# Side-chain swaps in a nanobody against a Bacteroidota esterase family protein

The starting design is a 112-residue nanobody modelled against an esterase family protein from Bacteroidota, where it lies across a helix, neighbouring strands and their loops. All structures and binding effects described here are predicted by computation, and none is measured.

Target sequence: MYYQELTRGMAITDEVLTIHSTFLNREVTCSLLVPESLDELNKISLLLLNDGQELENLKLKTTLENLYNNQQIVPVLVAAIHANEERIQEYGVSGTPDFKGRGSKASAYTSFITQELLPKLQELVGLKTFNNIAFAGFSLGGLSALDIVWNNPQMFNKAGAFSGSFWWRSKDLNDGYDEAQDRIMHKMIGQKKHQPGLKFWFQTGTKDETADRNHNGIIDSLDDTVDLIKTLRHKGYDAWKDIQYLEVVNGQHNIETWSKAMPKFLRWAFSK

Starting nanobody: EVQLVESGGGLVQAGGSLRLSCVASGIDFSKFPVAWYRQPPGNERDWVATILGGSTLYADSVKGRFTVSRDNAKNTLYLQMNSLEPEDTATYYCWDANNDIWGQGTLVTVSS

Predicted starting complex, target first:
Amino acid sequence: MYYQELTRGMAITDEVLTIHSTFLNREVTCSLLVPESLDELNKISLLLLNDGQELENLKLKTTLENLYNNQQIVPVLVAAIHANEERIQEYGVSGTPDFKGRGSKASAYTSFITQELLPKLQELVGLKTFNNIAFAGFSLGGLSALDIVWNNPQMFNKAGAFSGSFWWRSKDLNDGYDEAQDRIMHKMIGQKKHQPGLKFWFQTGTKDETADRNHNGIIDSLDDTVDLIKTLRHKGYDAWKDIQYLEVVNGQHNIETWSKAMPKFLRWAFSK
Amino acid sequence: EVQLVESGGGLVQAGGSLRLSCVASGIDFSKFPVAWYRQPPGNERDWVATILGGSTLYADSVKGRFTVSRDNAKNTLYLQMNSLEPEDTATYYCWDANNDIWGQGTLVTVSS
């Protein structure tokens, strides 16, 4: 266990890690944010973050510096994975493309994370242990992060989804769509066993979108997220210990809203 | 073409010191994570030390005895090995994590 007083004034360095992925058949760039005190730890907290190309716009380094100065989180190694033009195909739910065939490479992305990225990060830190691994993302990247964590509970501890794309569906709305059966993430979680040790963080903005499929006066992103939380609770996840939900009044589907929510996610994931 | 060349190995008495060098060409060592590994005779490679961002990380077995450093002007990674023990006998490799490239290795033999 790491002492909180070691984080005051902690320096964070930026570094770039590039991996040739055989699964994705491309170079993948990861931006690393490395806390100065990493060598003092035998057990390392790790954050994987989708959409690493947005790291500066998220102001994540400044956010971490402020949290360290206020002694609110333990030191965290961040690996922010850059997307490229393949984003819509690489994110998604492994093995289950949506109704337009999007997410067709989600299985390959999962293999990149579990078989290429995580082992490379482990090689860099030697015999130290990643004992608290959270994986987070935004929109489709939030769906992707949740999918990977849910299906790999032996490797991950926590998933974070900011404005997650939980509308992801197997049928078009005009093609016999059934809300209970065709939302891909809800169905997958509903069909699988409780995964002990996992915890989940969700954020929505009340202005994320304008669509309202069931005409109940609540936008789809809020409905889809709340329904997913209900599905997790039916699996036995405790609403207070295992699940956190942040609804941002007037929050939008954008980096500004997500950046403002980030400190709450980080405190949830990496407080003592 | 990226190349890594280790040097400075040799035979040394227990309690002695050696400094290993790894000279890189084709990349700028100052920008990427780099590490030392070693392979004892008949065994798998063991992690020794890493430079990652502003942090230097060490295996417990070498901590306090070995120091990793980098000379950016010479594009060279160093491993200073003090208080050497027979268990430190191994071929030592430097590793460029970005390109996933290993050097050819330099043999260190520590006699009792």
């Amino acid at each position: 266990m790491y002492y909180q007083e070691l984080t005051r004034g902690m320096a964070i360095t930026d570094e770039v890690l590039t991996i040739h992925s055989t699964f994705l058949n491309r170079e993948v760039t990861c931006s690393l944010l490395v806390p100065e005190s990493l060598d003092e730890l035998n057990k390392i907290s790790l954050l994987l973050l989708n959409d690493g190309q947005e790291l500066e716009n998220l102001k994540l380094k400044t956010t971490l510096e402020n949290l360290y100065n206020n002694q609110q989180i333990v030191p965290v190694l961040v690996a922010a994975i850059h997307a490229n033009e393949e984003r819509i195909q690489e994110y998604g739910v492994s093995g289950t493309p949506d109704f337009k065939g999007r997410g067709s490479k989600a299985s390959a992305y999962t293999s990149f994370i579990t078989q290429e990225l995580l082992p490379k990060l482990q090689e860099l830190v030697g015999l130290k242990t990643f004992n608290n691994i959270a994986f987070a993302g935004f929109s489709l990247g939030g769906l992707s992060a949740l999918d990977i964590v849910w299906n790999n509970p032996q490797m991950f501890n926590k998933a974070g989804a900011f404005s997650g794309s939980f509308w992801w569906r197997s049928k078009d709305l005009n093609d016999g769509y059934d809300e209970a059966q065709d939302r891909i993430m809800h169905k997958m979680i509903g069909q699988k066993k409780h995964q002990p040790g996992l915890k989940f963080w969700f954020q929505t903005g009340t202005k994320d979108e304008t669509a309202d499929r069931n005409h109940n006066g609540i936008i789809d992103s809020l409905d889809d997220t709340v329904d997913l939380i209900k599905t997790l609770r039916h699996k036995g996840y405790d609403a207070w210990k295992d699940i956190q939900y942040l609804e941002v009044v007037n929050g939008q589907h954008n980096i500004e809203t997500w950046s403002k929510a980030m400190p709450k996610f980080l405190r949830w994931a990496f407080s003592k | 073409e990226v190349q890594l060349v280790e040097s400075g190995g040799g035979l040394v008495q227990a309690g002695g010191s050696l400094r290993l060098s790894c000279v890189a060409s084709g990349i700028d060592f100052s920008k990427f994570p780099v590490a030392w590994y070693r392979q004892p005779p008949g065994n798998e490679r063991d992690w020794v030390a890493t430079i990652l961002g502003g942090s230097t990380l060490y295996a417990d077995s070498v901590k306090g005895r070995f120091t990793v450093s980098r000379d950016n002007a010479k594009n060279t990674l160093y491993l200073q090995m003090n208080s050497l023990e027979p268990e430190d006998t191994a071929t030592y490799y430097c590793w460029d994590a970005n390109n996933d490239i290993w050097g050819q290795g330099t043999l260190v033999t520590v006699s009792s």

Numbering is sequential along each chain and follows no antibody scheme. The binder's CDR2 runs along target strand residues Thr13, Glu15 and Val34 and the loop around Leu38. CDR3 spans target Leu17 and Thr18 and the helix bearing Lys120, Glu123 and Leu124, which CDR1 and the framework also reach. Each variant is made from, and compared with, the best design so far, called the template.

## Leu52Tyr

Binder Leu52, in CDR2, rests against target Val34. Swapping it for tyrosine is predicted to be severely damaging. The variant has no reliable pose, so its contacts are unknown, but the ring may be too large for this position.

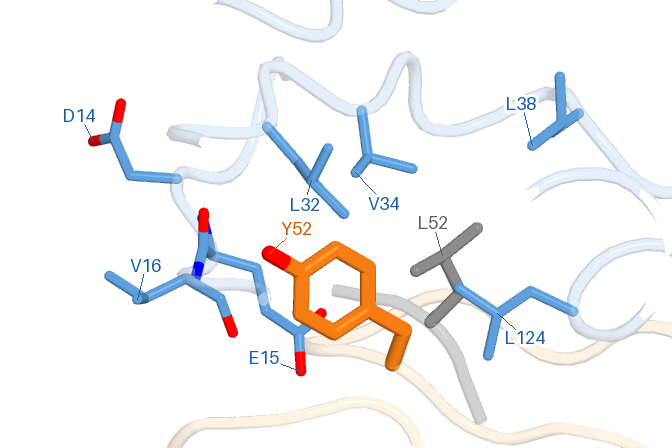
Leu52Tyr is overlaid on the template's pose near target Glu15, Val34 and Leu124, with the old side chain gray, the new one orange and target residues blue. These views use one predicted model apiece and draw its polar contacts as dashes; a bond that most other predictions lack is treated as absent in the text.

## Ser55Arg/Asp100Ala

Ser55 in CDR2 hydrogen-bonds to the target backbone at Pro35 and Glu36, while Asp100 in CDR3 forms a salt bridge with target Lys120. With both swaps, predicted binding is reduced. The binder cannot be placed with confidence, and either the long cationic arginine or the removal of the salt bridge could be responsible.

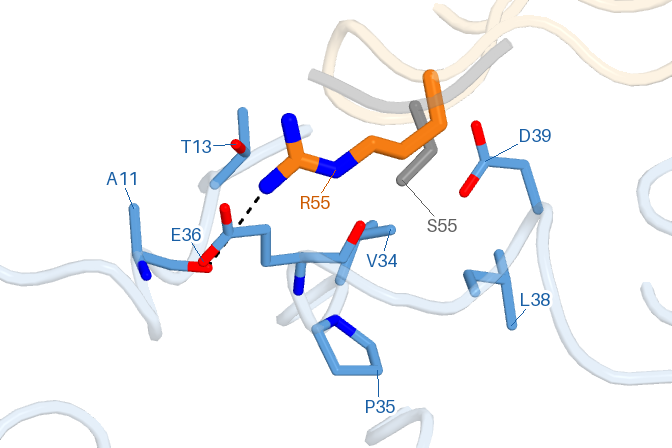
Ser55Arg is shown with target Pro35, Glu36 and Leu38.

## Asp28Pro/Asn98Ser

Asp28 in CDR1 has no stable contact with the target. Asn98 in CDR3 touches target Leu17 and Thr18 and hydrogen-bonds to the Thr18 backbone. This variant scores above the template and replaces it. Ser98 keeps the Thr18 interactions but gives up Leu17, and Pro28 makes no lasting contact either. The contacts do not explain the gain, which could come from either swap.

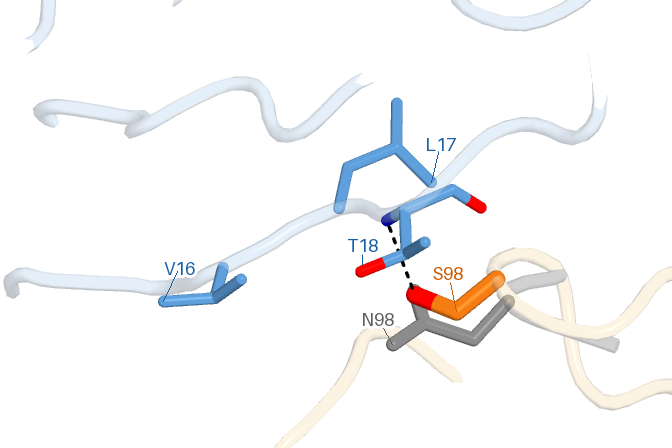
Asn98Ser sits beside target Val16, Leu17 and Thr18.

## Thr50Leu

Thr50 in CDR2 lies against target Leu124 and hydrogen-bonds to its backbone. With leucine here, the modelled interaction gets weaker. Leu50 touches target Leu124 and Val125 but has no hydroxyl to make the bond. Elsewhere, binder Trp47 gains a bond to that backbone and binder Arg70 pairs with target Glu15, while binder Leu57 loses target Val125 and Lys128. The new contacts apparently fail to offset the missing hydroxyl and disturbed packing.

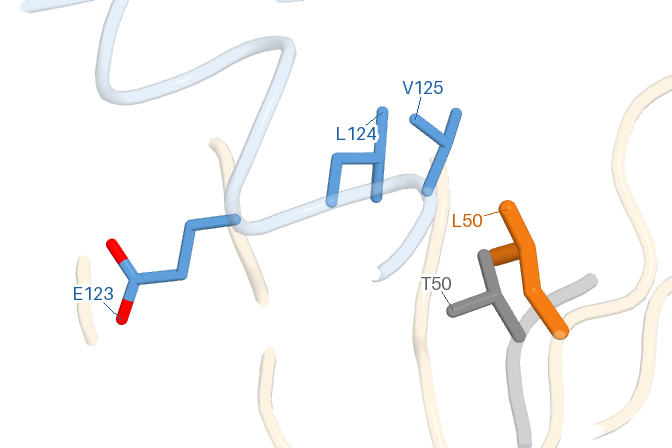
Thr50Leu is drawn with target Glu123, Leu124 and Val125.

## Pro33Leu/Leu52Ile

Pro33 in CDR1 contacts target Glu15 and Leu124, and binder Leu52 contacts target Val34. The pair of swaps is predicted to be advantageous and is carried forward. Leu33 adds target Leu17 to proline's contacts, and Ile52 stays on Val34. Binder Arg70 gains a salt bridge with target Glu15, and binder Lys63 no longer sits near the like charge of target Lys128, although binder Tyr58 loses its backbone bond to target Asp39. Fuller hydrophobic packing plausibly contributes, but the swaps are not separated here.

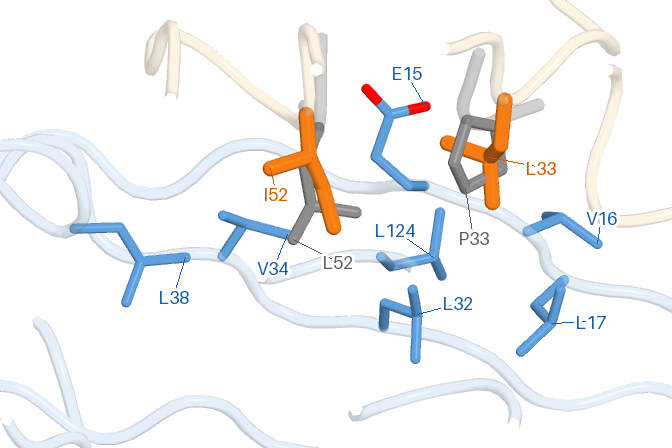
Pro33Leu and Leu52Ile appear among target Glu15, Leu17, Val34 and Leu124.

## Trp95Arg/Ser98Tyr

In CDR3, Trp95 lies on target Lys120 and Glu123, and Ser98 bonds to the backbone of target Thr18. The variant scores far below the template, and no dependable pose emerges. Arginine would replace a broad ring with a positive charge beside Lys120, and tyrosine may crowd the strand, so either could be at fault.

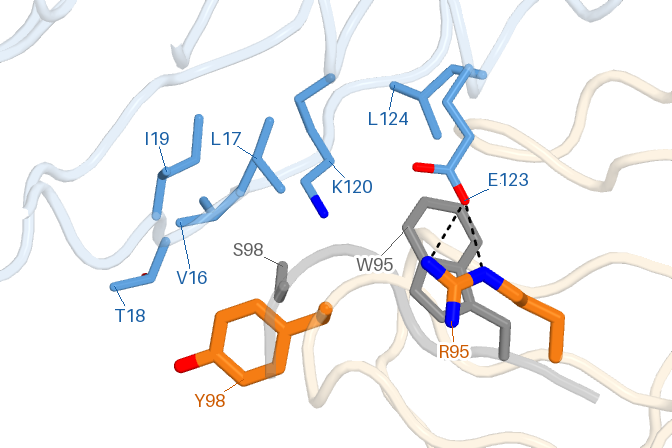
Trp95Arg and Ser98Tyr are shown with target Thr18, Lys120 and Glu123.

## Leu57Gln

Leu57 in CDR2 touches target Leu38, Asp39, Val125 and Lys128. Predicted binding is greatly reduced by glutamine. The new side chain keeps the charged neighbours but loses Leu38 and Val125, which suggests that the nonpolar contacts are the valuable ones.

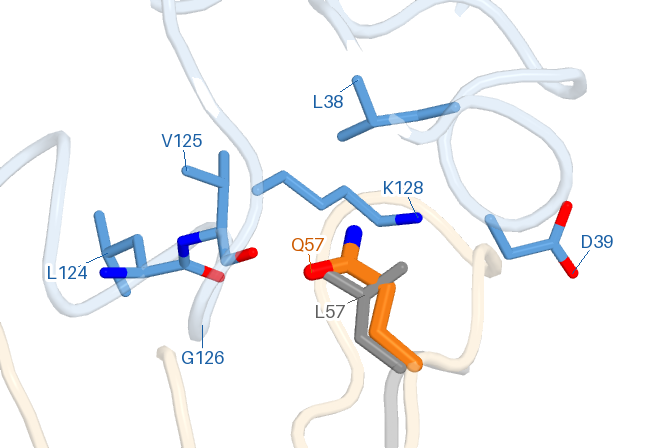
Leu57Gln is drawn near target Leu38, Asp39, Val125 and Lys128.

## Gly54Leu

Gly54 in CDR2 only grazes target Thr13. The leucine variant is superior by the score and becomes the template. Leu54 settles against target Glu36, probably covering surface that glycine cannot reach. The gain comes despite losses elsewhere, including the salt bridge from binder Arg70 to target Glu15.

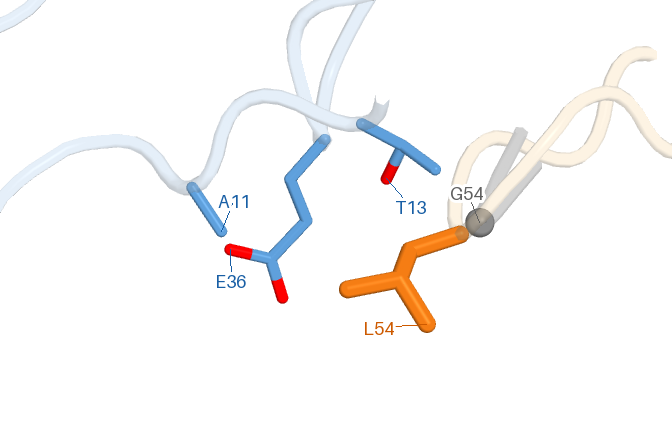
Gly54Leu appears with target Ala11, Thr13 and Glu36.

## Leu57Tyr

Binder Leu57 now contacts target Leu38, Asp39 and Val125. Tyrosine makes the modelled interaction much weaker. It adds target Val34 and Glu36 and a hydrogen bond to the Pro35 backbone, but both it and binder Trp47 lose Val125. As with glutamine, leaving that hydrophobic residue may be the cost, and extra contacts do not make up the difference.

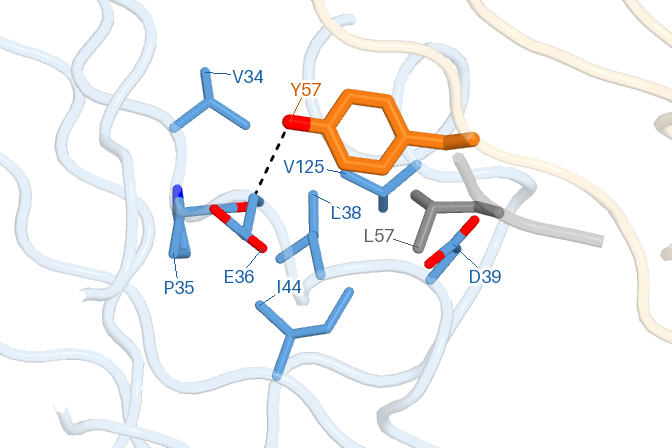
Leu57Tyr is shown among target Val34, Pro35, Glu36, Leu38 and Val125.

## Ser98Asp

Binder Ser98 touches target Thr18 and bonds to its backbone. Aspartate is predicted to be highly damaging. A hydrogen bond to that backbone survives, but the packing is lost and the binder shifts. A charged carboxylate may be hard to accommodate so close to the strand.

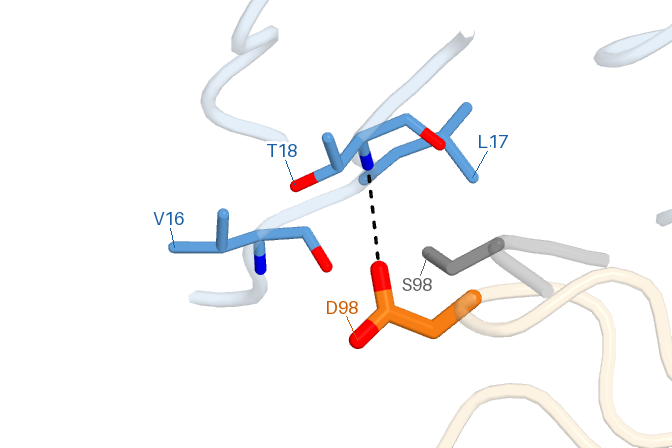
Ser98Asp is drawn beside target Val16, Leu17 and Thr18.

## Gly53Met

Gly53 in CDR2 hydrogen-bonds through its backbone to target Glu15. The methionine variant is far inferior by the score. The binder adopts another pose, with Met53 against target Asp51 and Glu54. The original arrangement probably depends on glycine's small size or backbone freedom.

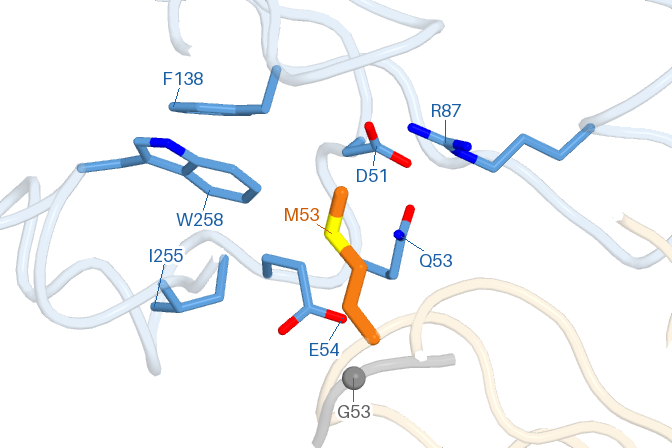
Gly53Met is shown near target Asp51 and Glu54, with the template overlaid on the variant's pose.

## Ser55Leu

In this template, binder Ser55 hydrogen-bonds to the target backbone at Glu36 and Leu38. Predicted binding is improved by leucine, and the swap is kept. Leu55 gives up those bonds to lie along target Val34, Glu36, Ser37 and Leu38. Burying this surface seems worth more than hydrogen bonds that water could also supply.

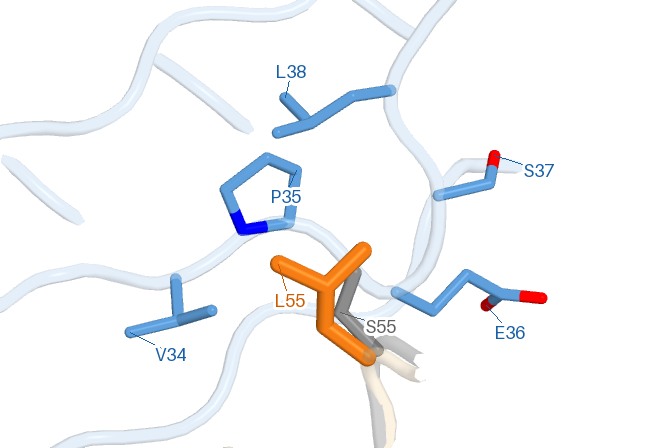
Ser55Leu appears alongside the target stretch from Val34 to Leu38.

## Ala97Ile/Ser98Phe

Ala97 in CDR3 touches target Lys120 and bonds to it through the binder backbone, while Ser98 holds the backbone of target Thr18. Together the swaps sharply reduce predicted binding. Ile97 keeps its bond but now leans on target Glu123 and Leu124. Phe98 trades Thr18 for target Leu17, Ile19, Lys120 and Leu124. Binder Tyr37 loses its bond to the target Glu123 backbone, and binder Leu33 and Ile52 leave target Glu15, so the combined bulk may unseat neighbouring contacts.

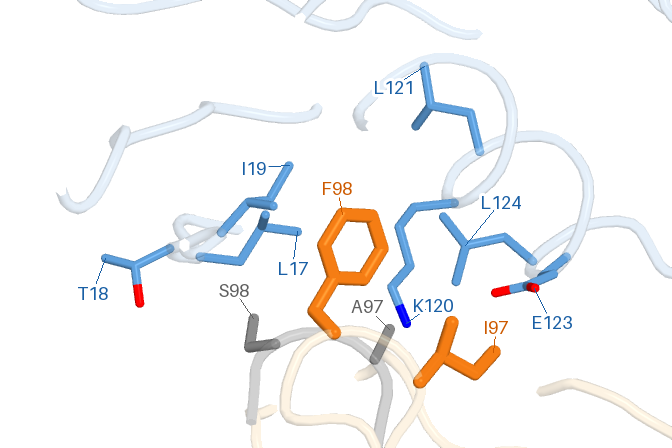
Ala97Ile and Ser98Phe are drawn with target Leu17, Thr18, Lys120 and Leu124.

## Leu33Lys/Ile52Ser

Binder Leu33 and Ile52 both touch target Glu15 and Leu124, and they reach target Leu17 and Val34, respectively. The variant scores far below the template. It moves to another surface, where Lys33 pairs with target Asp223 and Ser52 brushes target Val226 and Lys230. Making both positions polar likely removes the hydrophobic match to the original site.

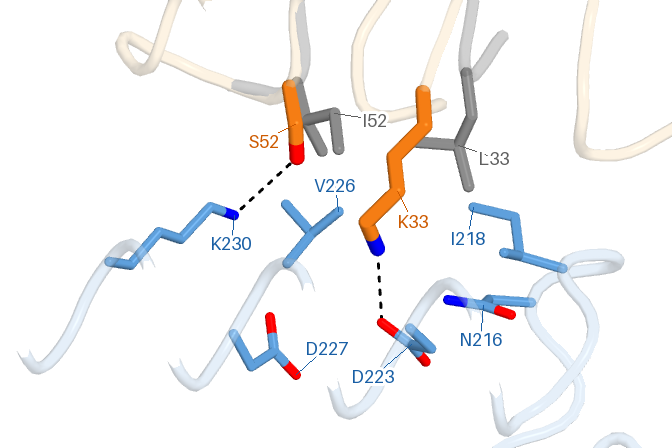
Leu33Lys and Ile52Ser are shown near target Asp223, Val226 and Lys230, with the template overlaid on the variant's pose.

## Leu55Phe

Binder Leu55 covers target Val34, Glu36, Ser37 and Leu38. With phenylalanine, the modelled interaction gets much weaker. The ring keeps only Val34 and Glu36, while binder Leu54 loses target Thr13 and Glu36 and binder Leu33 loses target Leu124. Shape appears to matter here as well as hydrophobicity.

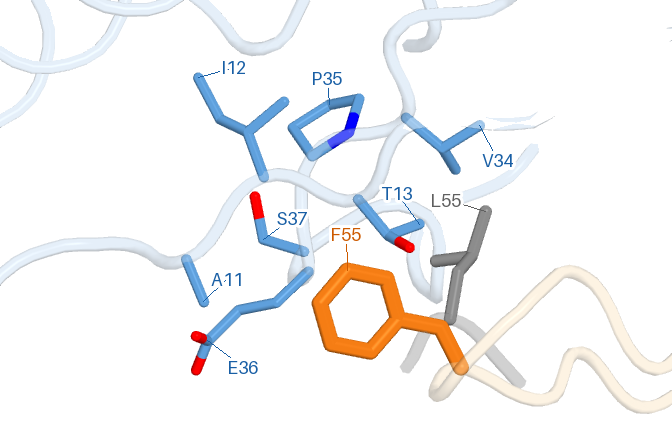
Leu55Phe appears with target Thr13, Val34, Glu36 and Ser37.

## Leu33Ser

Binder Leu33 bridges target Glu15, Leu17 and Leu124. Serine is predicted to be damaging, and the template stands. Ser33 touches only Leu124, supporting the idea that this position needs enough nonpolar reach to span strand and helix.

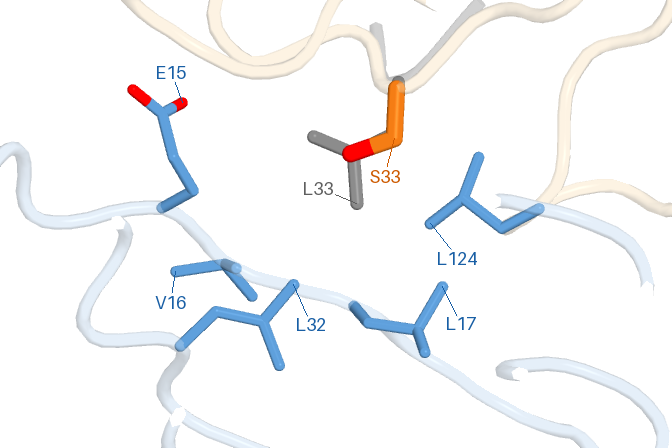
Leu33Ser is drawn with target Glu15, Leu17 and Leu124.

## Asp28Pro/Pro33Leu/Leu52Ile/Gly54Leu/Ser55Leu/Asn98Ser

The best design overall combines these swaps. It scores far above the starting nanobody, and its interface is predicted with confidence.

Final nanobody: EVQLVESGGGLVQAGGSLRLSCVASGIPFSKFLVAWYRQPPGNERDWVATIIGLLTLYADSVKGRFTVSRDNAKNTLYLQMNSLEPEDTATYYCWDASNDIWGQGTLVTVSS

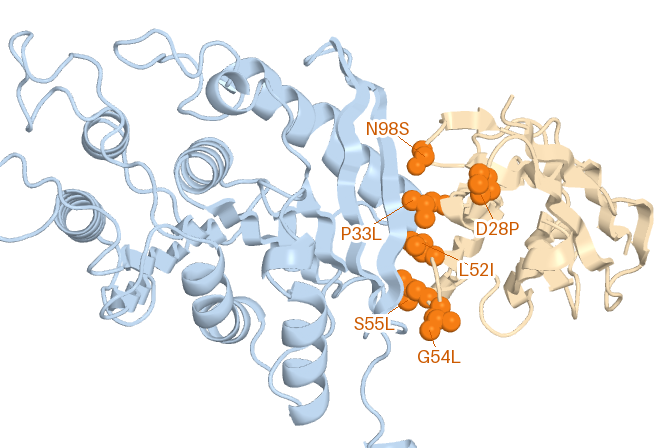
The whole final complex shows the target in pale blue and the binder in pale orange, with side chains that differ from the start as orange spheres.

## What the predictions favor

The predictions favor aliphatic side chains over the target surface formed by Leu17, Val34, Leu38, Leu124 and Val125. Binder Leu33 and Ile52 link the strands to the helix, Leu54 and Leu55 cover the region around target Glu36, and Leu57 joins Trp47 on target Leu41 and Val125.

Small residues are preferred where backbone hydrogen bonds form: binder Thr50 at target Leu124, Gly53 at target Glu15 and Ser98 at target Thr18. Binder Tyr37, Trp95, Ala97 and Asp100 complete the contact with the helix through hydrogen bonds, aromatic packing and a salt bridge to target Lys120, although none is tested alone.

The predictions disfavor the aromatic swaps tried at binder positions 52, 55 and 57, polar replacements at 33 and 57, added bulk at 50 and 53, and a negative charge at 98. Rings at 98 also fare poorly, though only paired variants test them. A swap that adds contacts can still lower predicted binding, so each is best judged by what its neighbours lose as well as by what it gains.